Biochemist: The target is a Gossypium disease resistance R13L4/SHOC-2-like LRR domain-containing protein: MNLRGTIPSQLGKLSFLLSLDLSSNNFYGHLPTELGQLHRLRIIQLSYNGLNGEIPTWLGNLHRVQRLEMKNNNFTGTIHQTLVNMSNLEILNLEFNQLSVQAPSSIVNISSLKAIDPIK

The starting nanobody, numbered sequentially, is: QVQLQESGGGLVEAGGSLRLSCLGSGLTSSILAYGWFRQAPGKEREFVASITKPLGIINYADSVKGRFTISRDNAKNTVYLQMSSLKPEDTAVYYCAGERDDEDDVWGQGTQVTVSS

The two are predicted to dock like this:
């Protein structure tokens, strides 16, 4: 599907969401902070969009997320240390963005993490 | 003001299929997502599947992936759960639910599905 626009903040109220897959669309703008309320999420796949801003610190509130894939977007800035709070994270892919620095060294201390794709 | 009514439950042999329907009536424009839940005797209610109105995002519980399909007919205000390859473990009362913006969820009364071995 070729969706475009910003990601609706109303999705943050939908506690039924276990997997958010909006990959390969034309979404732009920042991730809405309301998504930080989705405490049941296990999978976030937002790769291949035009999303921008920094990697949100509220991702650290999502303790059940196992897979976070946001490659091929326009994210900038650094990866904040709060991501270490994603204690169930197994796969992290932030390749092909405009991130300015390496992931914080503490992120490698996530005991559940099985793969980290290179940040480029 | 908003009501959900399930139908289509019944008795089916293992390996069989059923299609559940959830008919919405009243102010259904207030619903932002539909979900199917189930509760077996002595167990907690568990999530089965959902579909959102914004963007049509579909989720399934791992135990039903590949066997169940959720869909929505907007013109009929109806949400479906197509169940295939049914197992005795799928025996439960199935509930339809609707999530609303800043209001309590709406629940149907449930429909019994019994899968015999």
């Amino acid at each position: 599907m070729n969706l475009r626009g910003t990601i609706p903040s109303q999705l943050g109220k939908l506690s039924f969401l276990l997997s958010l897959d909006l990959s390969s669309n034309n979404f732009y703008g920042h991730l809405p902070t309301e998504l930080g309320q989705l405490h049941r999420l296990r999978i976030i796949q937002l790769s291949y969009n035009g999303l921008n801003g920094e990697i949100p610190t509220w991702l650290g509130n999502l303790h059940r997320v196992q897979r976070l894939e946001m490659k091929n977007n326009n994210f900038t800035g650094t990866i904040h240390q709060t991501l270490v709070n994603m204690s169930n994270l197994e796969i992290l892919n932030l390749e092909f963005n405009q991130l300015s620095v390496q992931a914080p060294s503490s992120i490698v201390n996530i005991s559940s993490l099985k793969a980290i794709d290179p940040i480029k | 003001q908003v009501q959900l009514q399930e139908s289509g439950g019944g008795l089916v042999e293992a390996g069989g299929s059923l299609r559940l329907s959830c008919l919405g009536s009243g102010l259904t424009s207030s619903i932002l997502a539909y979900g199917w839940f189930r509760q077996a005797p002595g167990k907690e209610r568990e999530f089965v599947a959902s579909i959102t109105k914004p963007l049509g995002i579909i989720n399934y519980a791992d135990s039903v992936k590949g066997r169940f399909t959720i869909s929505r007919d907007n013109a009929k205000n109806t949400v479906y759960l197509q169940m295939s390859s049914l197992k005795p473990e799928d025996t439960a009362v199935y509930y339809c639910a609707g999530e609303r913006d800043d209001e309590d969820d709406v629940w149907g009364q449930g429909t019994q599905v019994t899968v015999s071995s």

Structural biologist: All structures and binding outcomes here are computed predictions, not measurements.

Biochemist: Take Gly35Leu/Leu55Val/Ile57Val. Nanobody Gly35 grazes target Phe16, while CDR2's Leu55 meets Pro8, Leu22 and Phe27, and Ile57 meets Leu11, Leu17 and Leu22. I claim improved predicted binding. Agree?

Structural biologist: Disagree; it's predicted to bind worse, with no reliable pose. Shorter CDR2 side chains may underfill that hydrophobic patch. The starting design remains the incumbent.

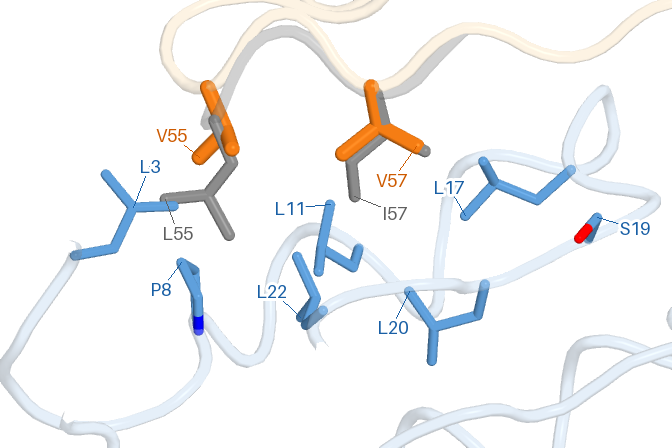
Leu55Val/Ile57Val overlaid on the incumbent's pose near target Pro8, Leu11 and Leu22, with old side chains gray, new ones orange and target residues blue. In every panel, a dashed line is a polar contact in that particular model; only those that persist from model to model count as bonds in the text.

Biochemist: What's your verdict on Leu32Glu/Ala33Pro/Ser50Arg? CDR1's Leu32 and Ala33 rest against target Leu14, and Ser50 against Phe16.

Structural biologist: Unfavourable; predicted binding drops and placement is uncertain. Charges probably suit these greasy neighbours poorly.

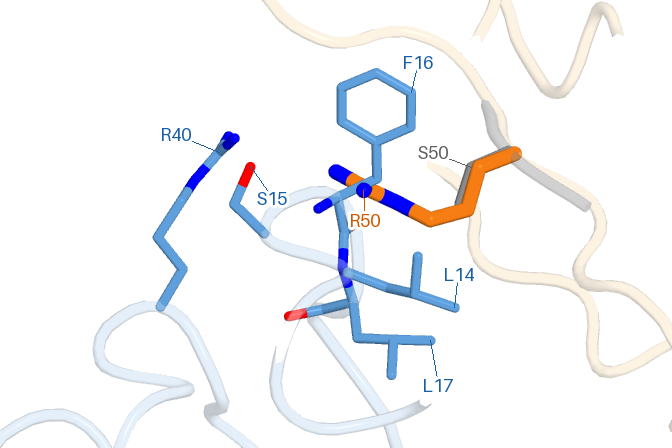
Ser50Arg overlaid on the incumbent's pose near target Leu14 and Phe16.

Biochemist: Does Leu32Val/Leu55Val/Ala97Val do anything? The leucines contact target Leu14 and the Pro8 patch respectively; CDR3's Ala97 skims Phe16.

Structural biologist: Yes, it weakens predicted binding, leaving no dependable pose. Both mutants with Val55 lose, possibly for lack of reach, though neither isolates it.

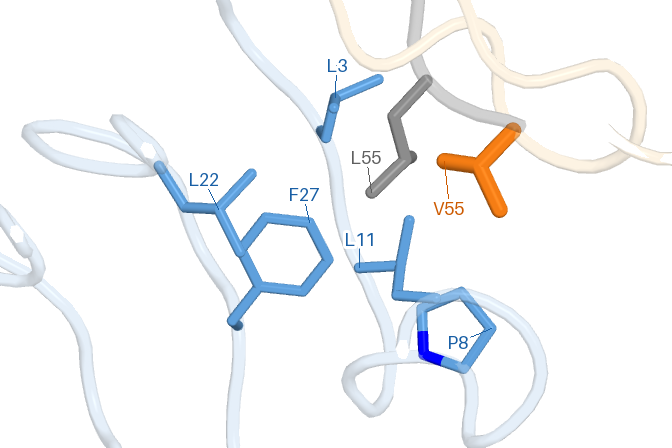
Leu55Val near target Pro8, Leu22 and Phe27.

Biochemist: In Thr52Ser/Pro54Val/Glu99Gln/Arg100Pro, Thr52 starts against target Leu14 and Pro54 brushes Leu11. Glu99 touches Leu14 and Phe16 and hydrogen-bonds to Ser15; Arg100 has no stable partner. I claim this beats the incumbent.

Structural biologist: Agree, it's predicted to bind better and becomes the incumbent. Val54 lies against target Pro8, Leu11 and Leu14, while Gln99 adds a hydrogen bond to Lys13's backbone. Ser52 only grazes Leu14, and Pro100 makes no lasting contact. Extra hydrophobic coverage and an amide's ability to donate hydrogen bonds may both help.

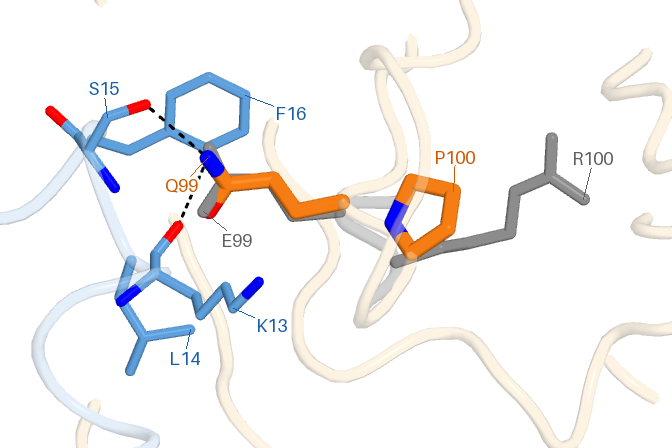
Glu99Gln/Arg100Pro near target Lys13, Leu14, Ser15 and Phe16.

Biochemist: Your verdict on Ala33Gly/Val54Ile/Leu55Tyr? Ala33 now just brushes target Leu14, Val54 has those new contacts, and Leu55 covers Pro8, Leu11, Leu22 and Phe27.

Structural biologist: Favourable; predicted binding rises greatly, so all three carry forward. Tyr55 also reaches target Leu3, Ile54 meets Gln10 and Leu11, and Gly33 still grazes Leu14. Nanobody Glu103 gains a backbone hydrogen bond with Lys13, while Asp102 loses its salt bridge there. Larger side chains plausibly fill the patch better, but the credit is shared.

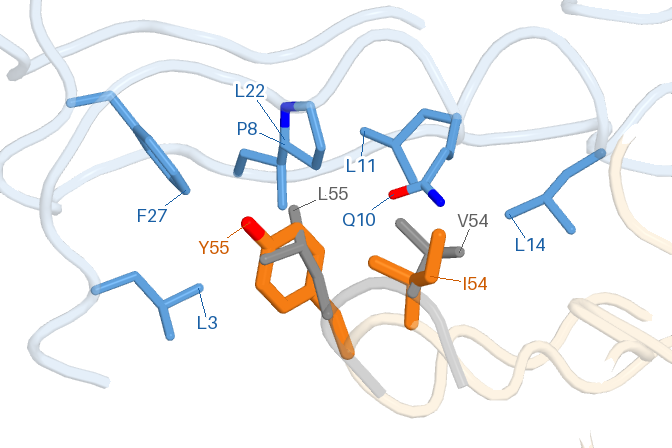
Leu55Tyr/Val54Ile near target Leu3, Pro8, Gln10 and Leu11.

Biochemist: Does Leu32Arg/Tyr55Trp/Asp105Tyr change anything? Leu32 leans on target Gln10 and Lys13, Tyr55 covers its patch, and Asp105 skims Lys13, Ser15 and Phe16.

Structural biologist: Yes, predicted binding weakens sharply, without a credible pose. Tryptophan may be too bulky, and adding arginine while removing an acid could disfavour target Lys13.

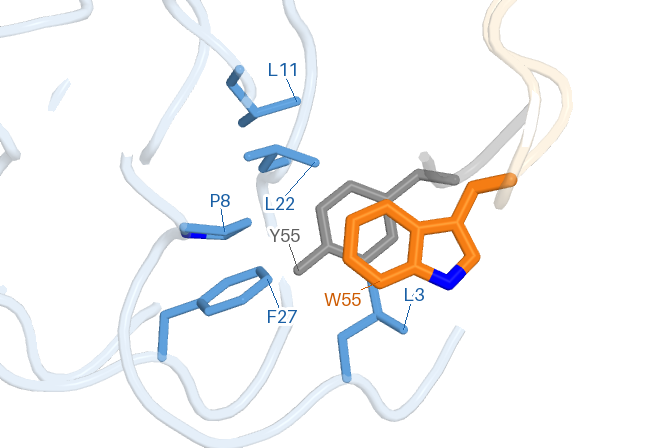
Tyr55Trp overlaid on the incumbent's pose near target Leu3, Pro8 and Phe27.

Biochemist: Next, Tyr34Phe/Asn59Trp/Asp104Ser. Tyr34 grazes target Phe16, Asp104 grazes Lys13, and Asn59 hydrogen-bonds to the backbone of Leu18 and Ser19. My claim is better binding.

Structural biologist: Disagree; it's predicted to be far worse, with no trustworthy placement. Tryptophan probably can't reproduce the small amide's backbone bonds.

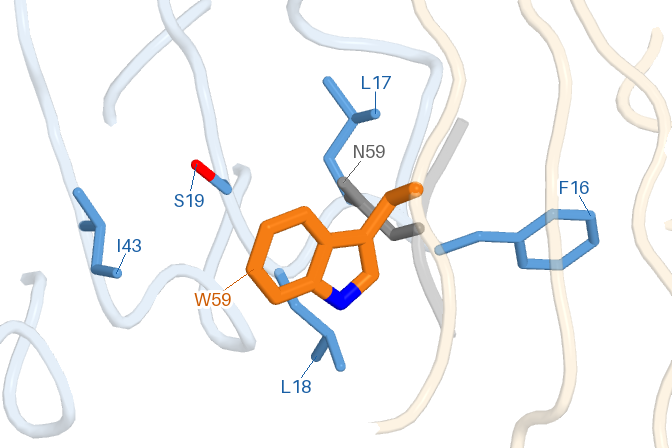
Asn59Trp near target Leu17, Leu18 and Ser19.

Biochemist: How do you judge Ile54Gly/Ile57Gly/Asn59Val? The isoleucines contact target Gln10, Leu11 and Leu17; Asn59 makes those backbone bonds.

Structural biologist: Very unfavourable; predicted binding plunges and the pose is unresolved. Glycines offer no side chains to bury, and valine's side chain can't hydrogen-bond, which likely compounds the loss.

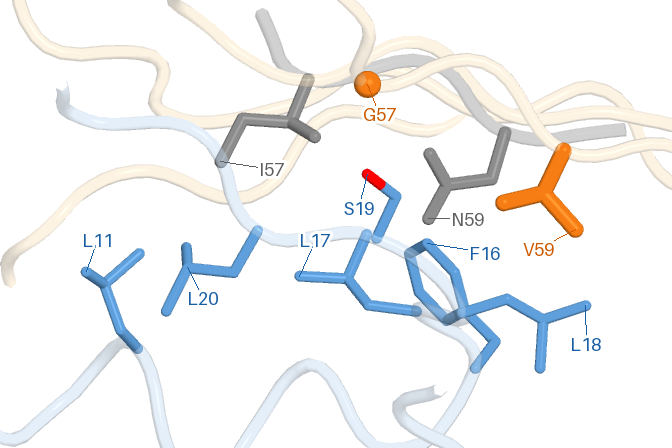
Asn59Val/Ile57Gly near target Leu17, Leu18 and Ser19.

Biochemist: Does Tyr55Leu/Gly56Asn/Asp101Glu matter? Tyr55 spans the patch out to target Leu3, Gly56 has no steady partner, and Asp101 brushes Gln10.

Structural biologist: Not really; predicted binding is about equal, and the incumbent stays. Leu55 keeps the patch except Leu3, Asn56 stays unengaged, and Glu101 skims Gln10 and Lys13. Tyrosine therefore seems dispensable in this combination.

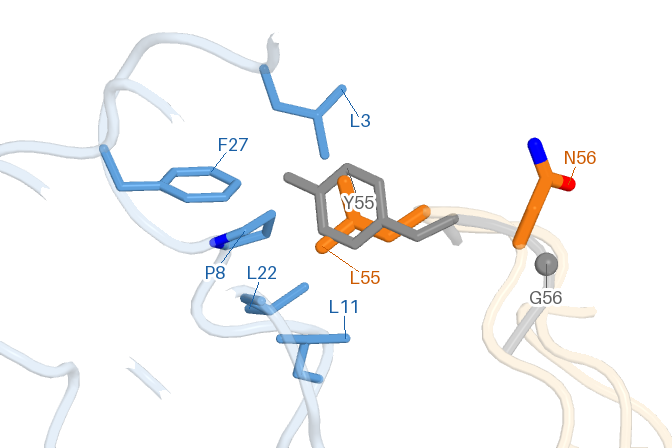
Tyr55Leu/Gly56Asn near target Leu3, Pro8 and Leu22.

Biochemist: Consider Leu32Asn/Ile54Leu/Asp101Tyr/Glu103His. Leu32 contacts target Gln10 and Lys13, Ile54 contacts Gln10 and Leu11, Asp101 grazes Gln10, and Glu103 has its backbone bond with Lys13. I claim an improvement.

Structural biologist: Disagree; it's predicted to bind far worse. Asn32 and Tyr101 make only glancing contacts, His103 loses the bond, and Leu54 trades Gln10 for Pro8. A looser hold on target Lys13, with fewer acids nearby, may explain it.

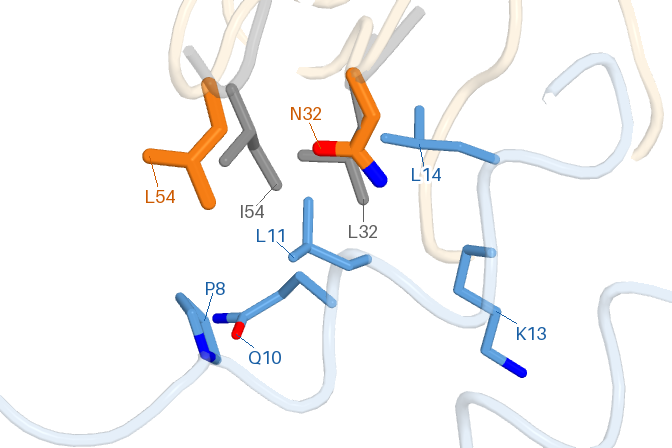
Ile54Leu/Leu32Asn near target Pro8, Gln10, Leu11 and Lys13.

Biochemist: Your verdict on Leu32Glu/Ile54Arg/Tyr55His/Ile57Tyr? Leu32 sits against target Gln10 and Lys13; the CDR2 trio covers the surface around Leu11, Leu17 and Leu22.

Structural biologist: Strongly unfavourable in the prediction, with no settled pose. Burying charged or more polar groups against those leucines is probably costly.

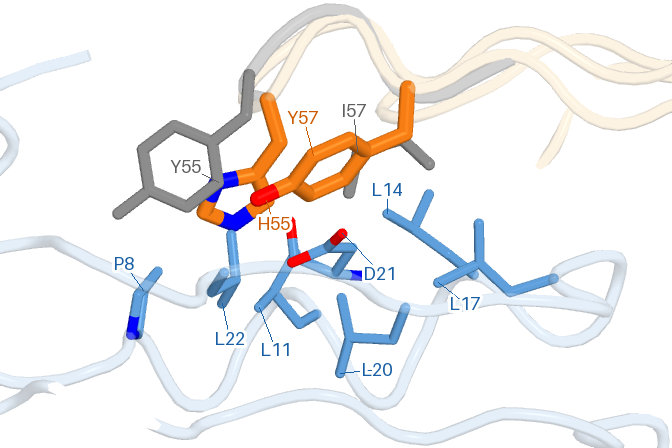
Tyr55His/Ile57Tyr overlaid on the incumbent's pose near target Leu11, Leu17 and Leu22.

Biochemist: Does Ile54Pro/Tyr55Leu/Asp104Pro have an effect? It replaces the pair covering target Gln10, Leu11 and the Leu3 patch, plus an acid brushing Lys13.

Structural biologist: Yes, it weakens predicted binding. Pro54 retains only Leu11, Leu55 loses Leu3 and Leu11, Pro104 is disengaged, and nanobody Glu103's backbone bond disappears. Since Leu55 is tolerated in another combination, I suspect the prolines.

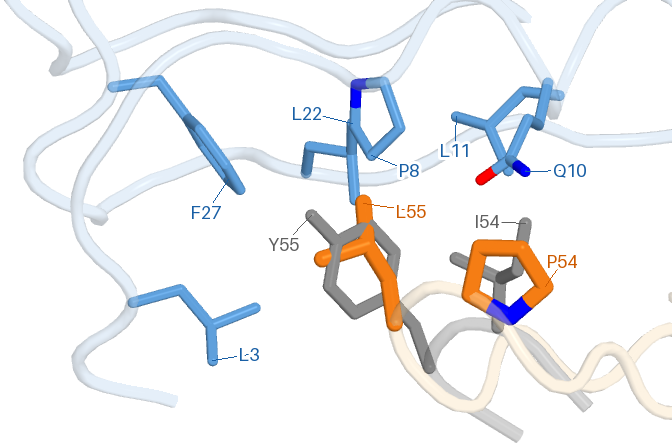
Tyr55Leu/Ile54Pro near target Leu3, Gln10 and Leu11.

Biochemist: Now Ser29Asp/Tyr55Leu/Gly56Asn/Pro100Leu. Ser29 and Gly56 lack steady contacts, Tyr55 covers its patch, and Pro100 grazes target Lys13. I claim it outperforms the incumbent.

Structural biologist: Disagree; predicted binding is worse. Leu55 misses target Leu3 and Phe27, and the other new residues make no lasting contact. Nanobody Gln99 loses its hydrogen bond to Ser15, and Glu103 its bond with Lys13. Perhaps Pro100 holds CDR3 in shape.

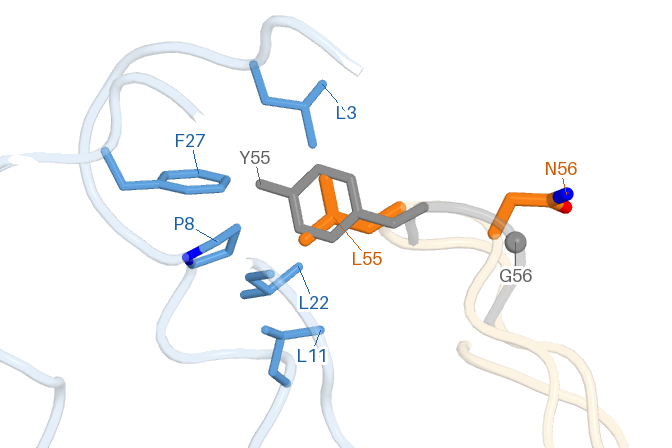
Tyr55Leu/Gly56Asn near target Leu3, Leu11 and Phe27.

Biochemist: What verdict for Gly35Phe/Asp101Glu/Asp104Glu? The originals lightly touch target Phe16, Gln10 and Lys13 respectively.

Structural biologist: Unfavourable; predicted binding falls steeply, with no convincing pose. The acid swaps are conservative, so I suspect crowding at nanobody position 35, where leucine also accompanies a loss.

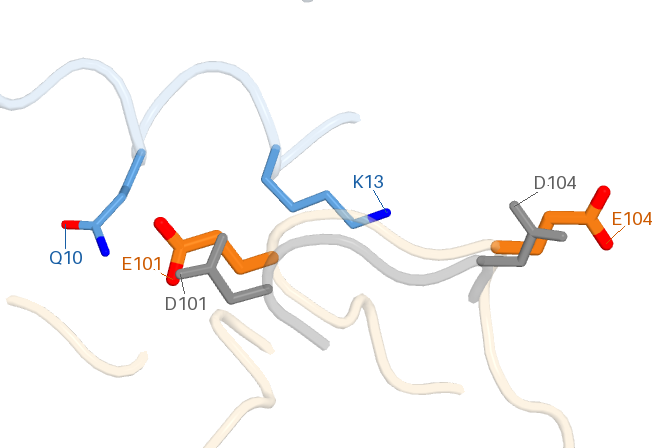
Asp101Glu/Asp104Glu overlaid on the incumbent's pose near target Gln10 and Lys13.

Biochemist: Does Lys53Thr/Gly98Phe/Asp101Glu do anything? Lys53 and Gly98 have no stable target partners, and Asp101 skims Gln10.

Structural biologist: Yes, it strengthens predicted binding and becomes the incumbent. Thr53 and Phe98 make no steady contact, and Glu101 only brushes Gln10 and Lys13, so their contacts don't explain it. Framework Trp107 now meets target Phe16, suggesting an indirect effect.

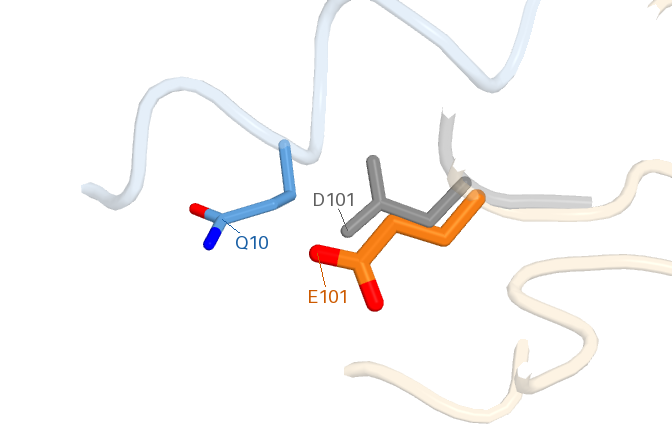
Asp101Glu near target Gln10.

Biochemist: Take Leu32Tyr/Tyr34Phe/Tyr55Ile/Glu103Tyr. Leu32 and Glu103 engage target Lys13, Tyr34 grazes Phe16, and Tyr55 covers its patch. I claim better binding.

Structural biologist: Disagree; it's predicted to be much worse, and can't be reliably placed. Isoleucine, beta-branched like valine, may fit position 55 poorly, though the other mutations could contribute.

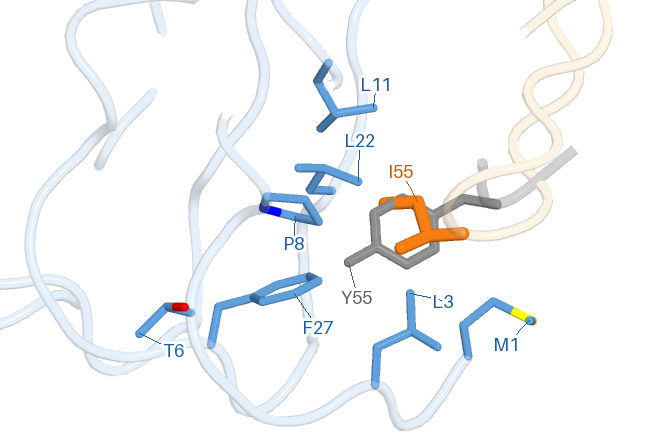
Tyr55Ile near target Leu3, Pro8, Leu22 and Phe27.

Biochemist: And your verdict on Gly33Leu/Tyr34Asp/Ser50Ala? Gly33 brushes target Leu14, Tyr34 brushes Phe16, and Ser50 rests against Phe16.

Structural biologist: Unfavourable; predicted binding drops heavily. Leu33 gains target Leu14 and Leu17, but Asp34 and Ala50 lose Phe16, and nanobody Leu32, Phe37 and Ser52 lose contacts too. The added bulk may displace its neighbours.

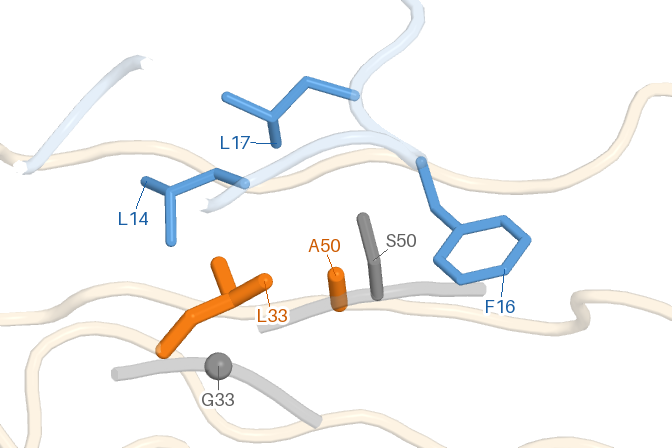
Gly33Leu/Ser50Ala near target Leu14, Phe16 and Leu17.

Biochemist: Which design is best overall?

Structural biologist: The incumbent carrying Ala33Gly/Thr52Ser/Lys53Thr/Pro54Ile/Leu55Tyr/Gly98Phe/Glu99Gln/Arg100Pro/Asp101Glu. It has a confidently modelled interface and is predicted to bind far better than the start: QVQLQESGGGLVEAGGSLRLSCLGSGLTSSILGYGWFRQAPGKEREFVASISTIYGIINYADSVKGRFTISRDNAKNTVYLQMSSLKPEDTAVYYCAFQPEDEDDVWGQGTQVTVSS

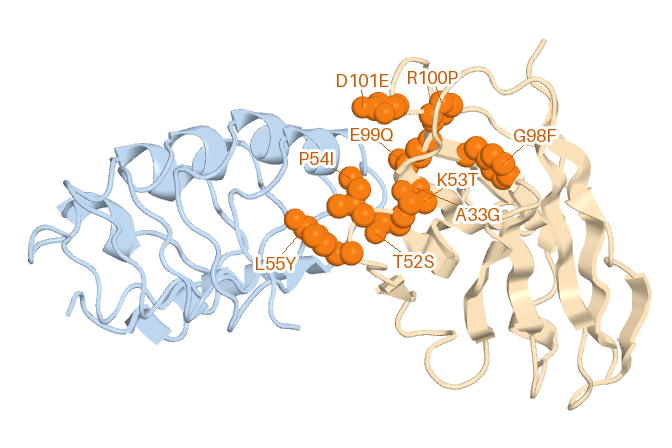
The final complex, with the target pale blue, the nanobody pale orange and changed side chains as orange spheres.

Biochemist: So what does this target want?

Structural biologist: The predictions favor hydrophobic coverage edged with hydrogen bonds. Nanobody Ile54, Ile57 and Tyr55, or sometimes leucine at 55, cover the surface spanning target Leu3, Pro8, Leu11, Leu17, Leu22 and Phe27. Nanobody Phe37, Phe47, Ser50, Ala97 and Trp107 surround target Phe16. Amides suit positions 59 and 99, bonding to target Leu18 and Ser19, and to Lys13 and Ser15, respectively. Target Lys13 also takes nanobody Leu32's packing, Glu103's backbone bond and Asp105's salt bridge.

They disfavor bulk at nanobody positions 33 and 35, shrinking or charging CDR2's hydrophobic residues, replacing Asn59, and stripping acids from CDR3. These mutations all come in groups, so individual preferences remain inferences.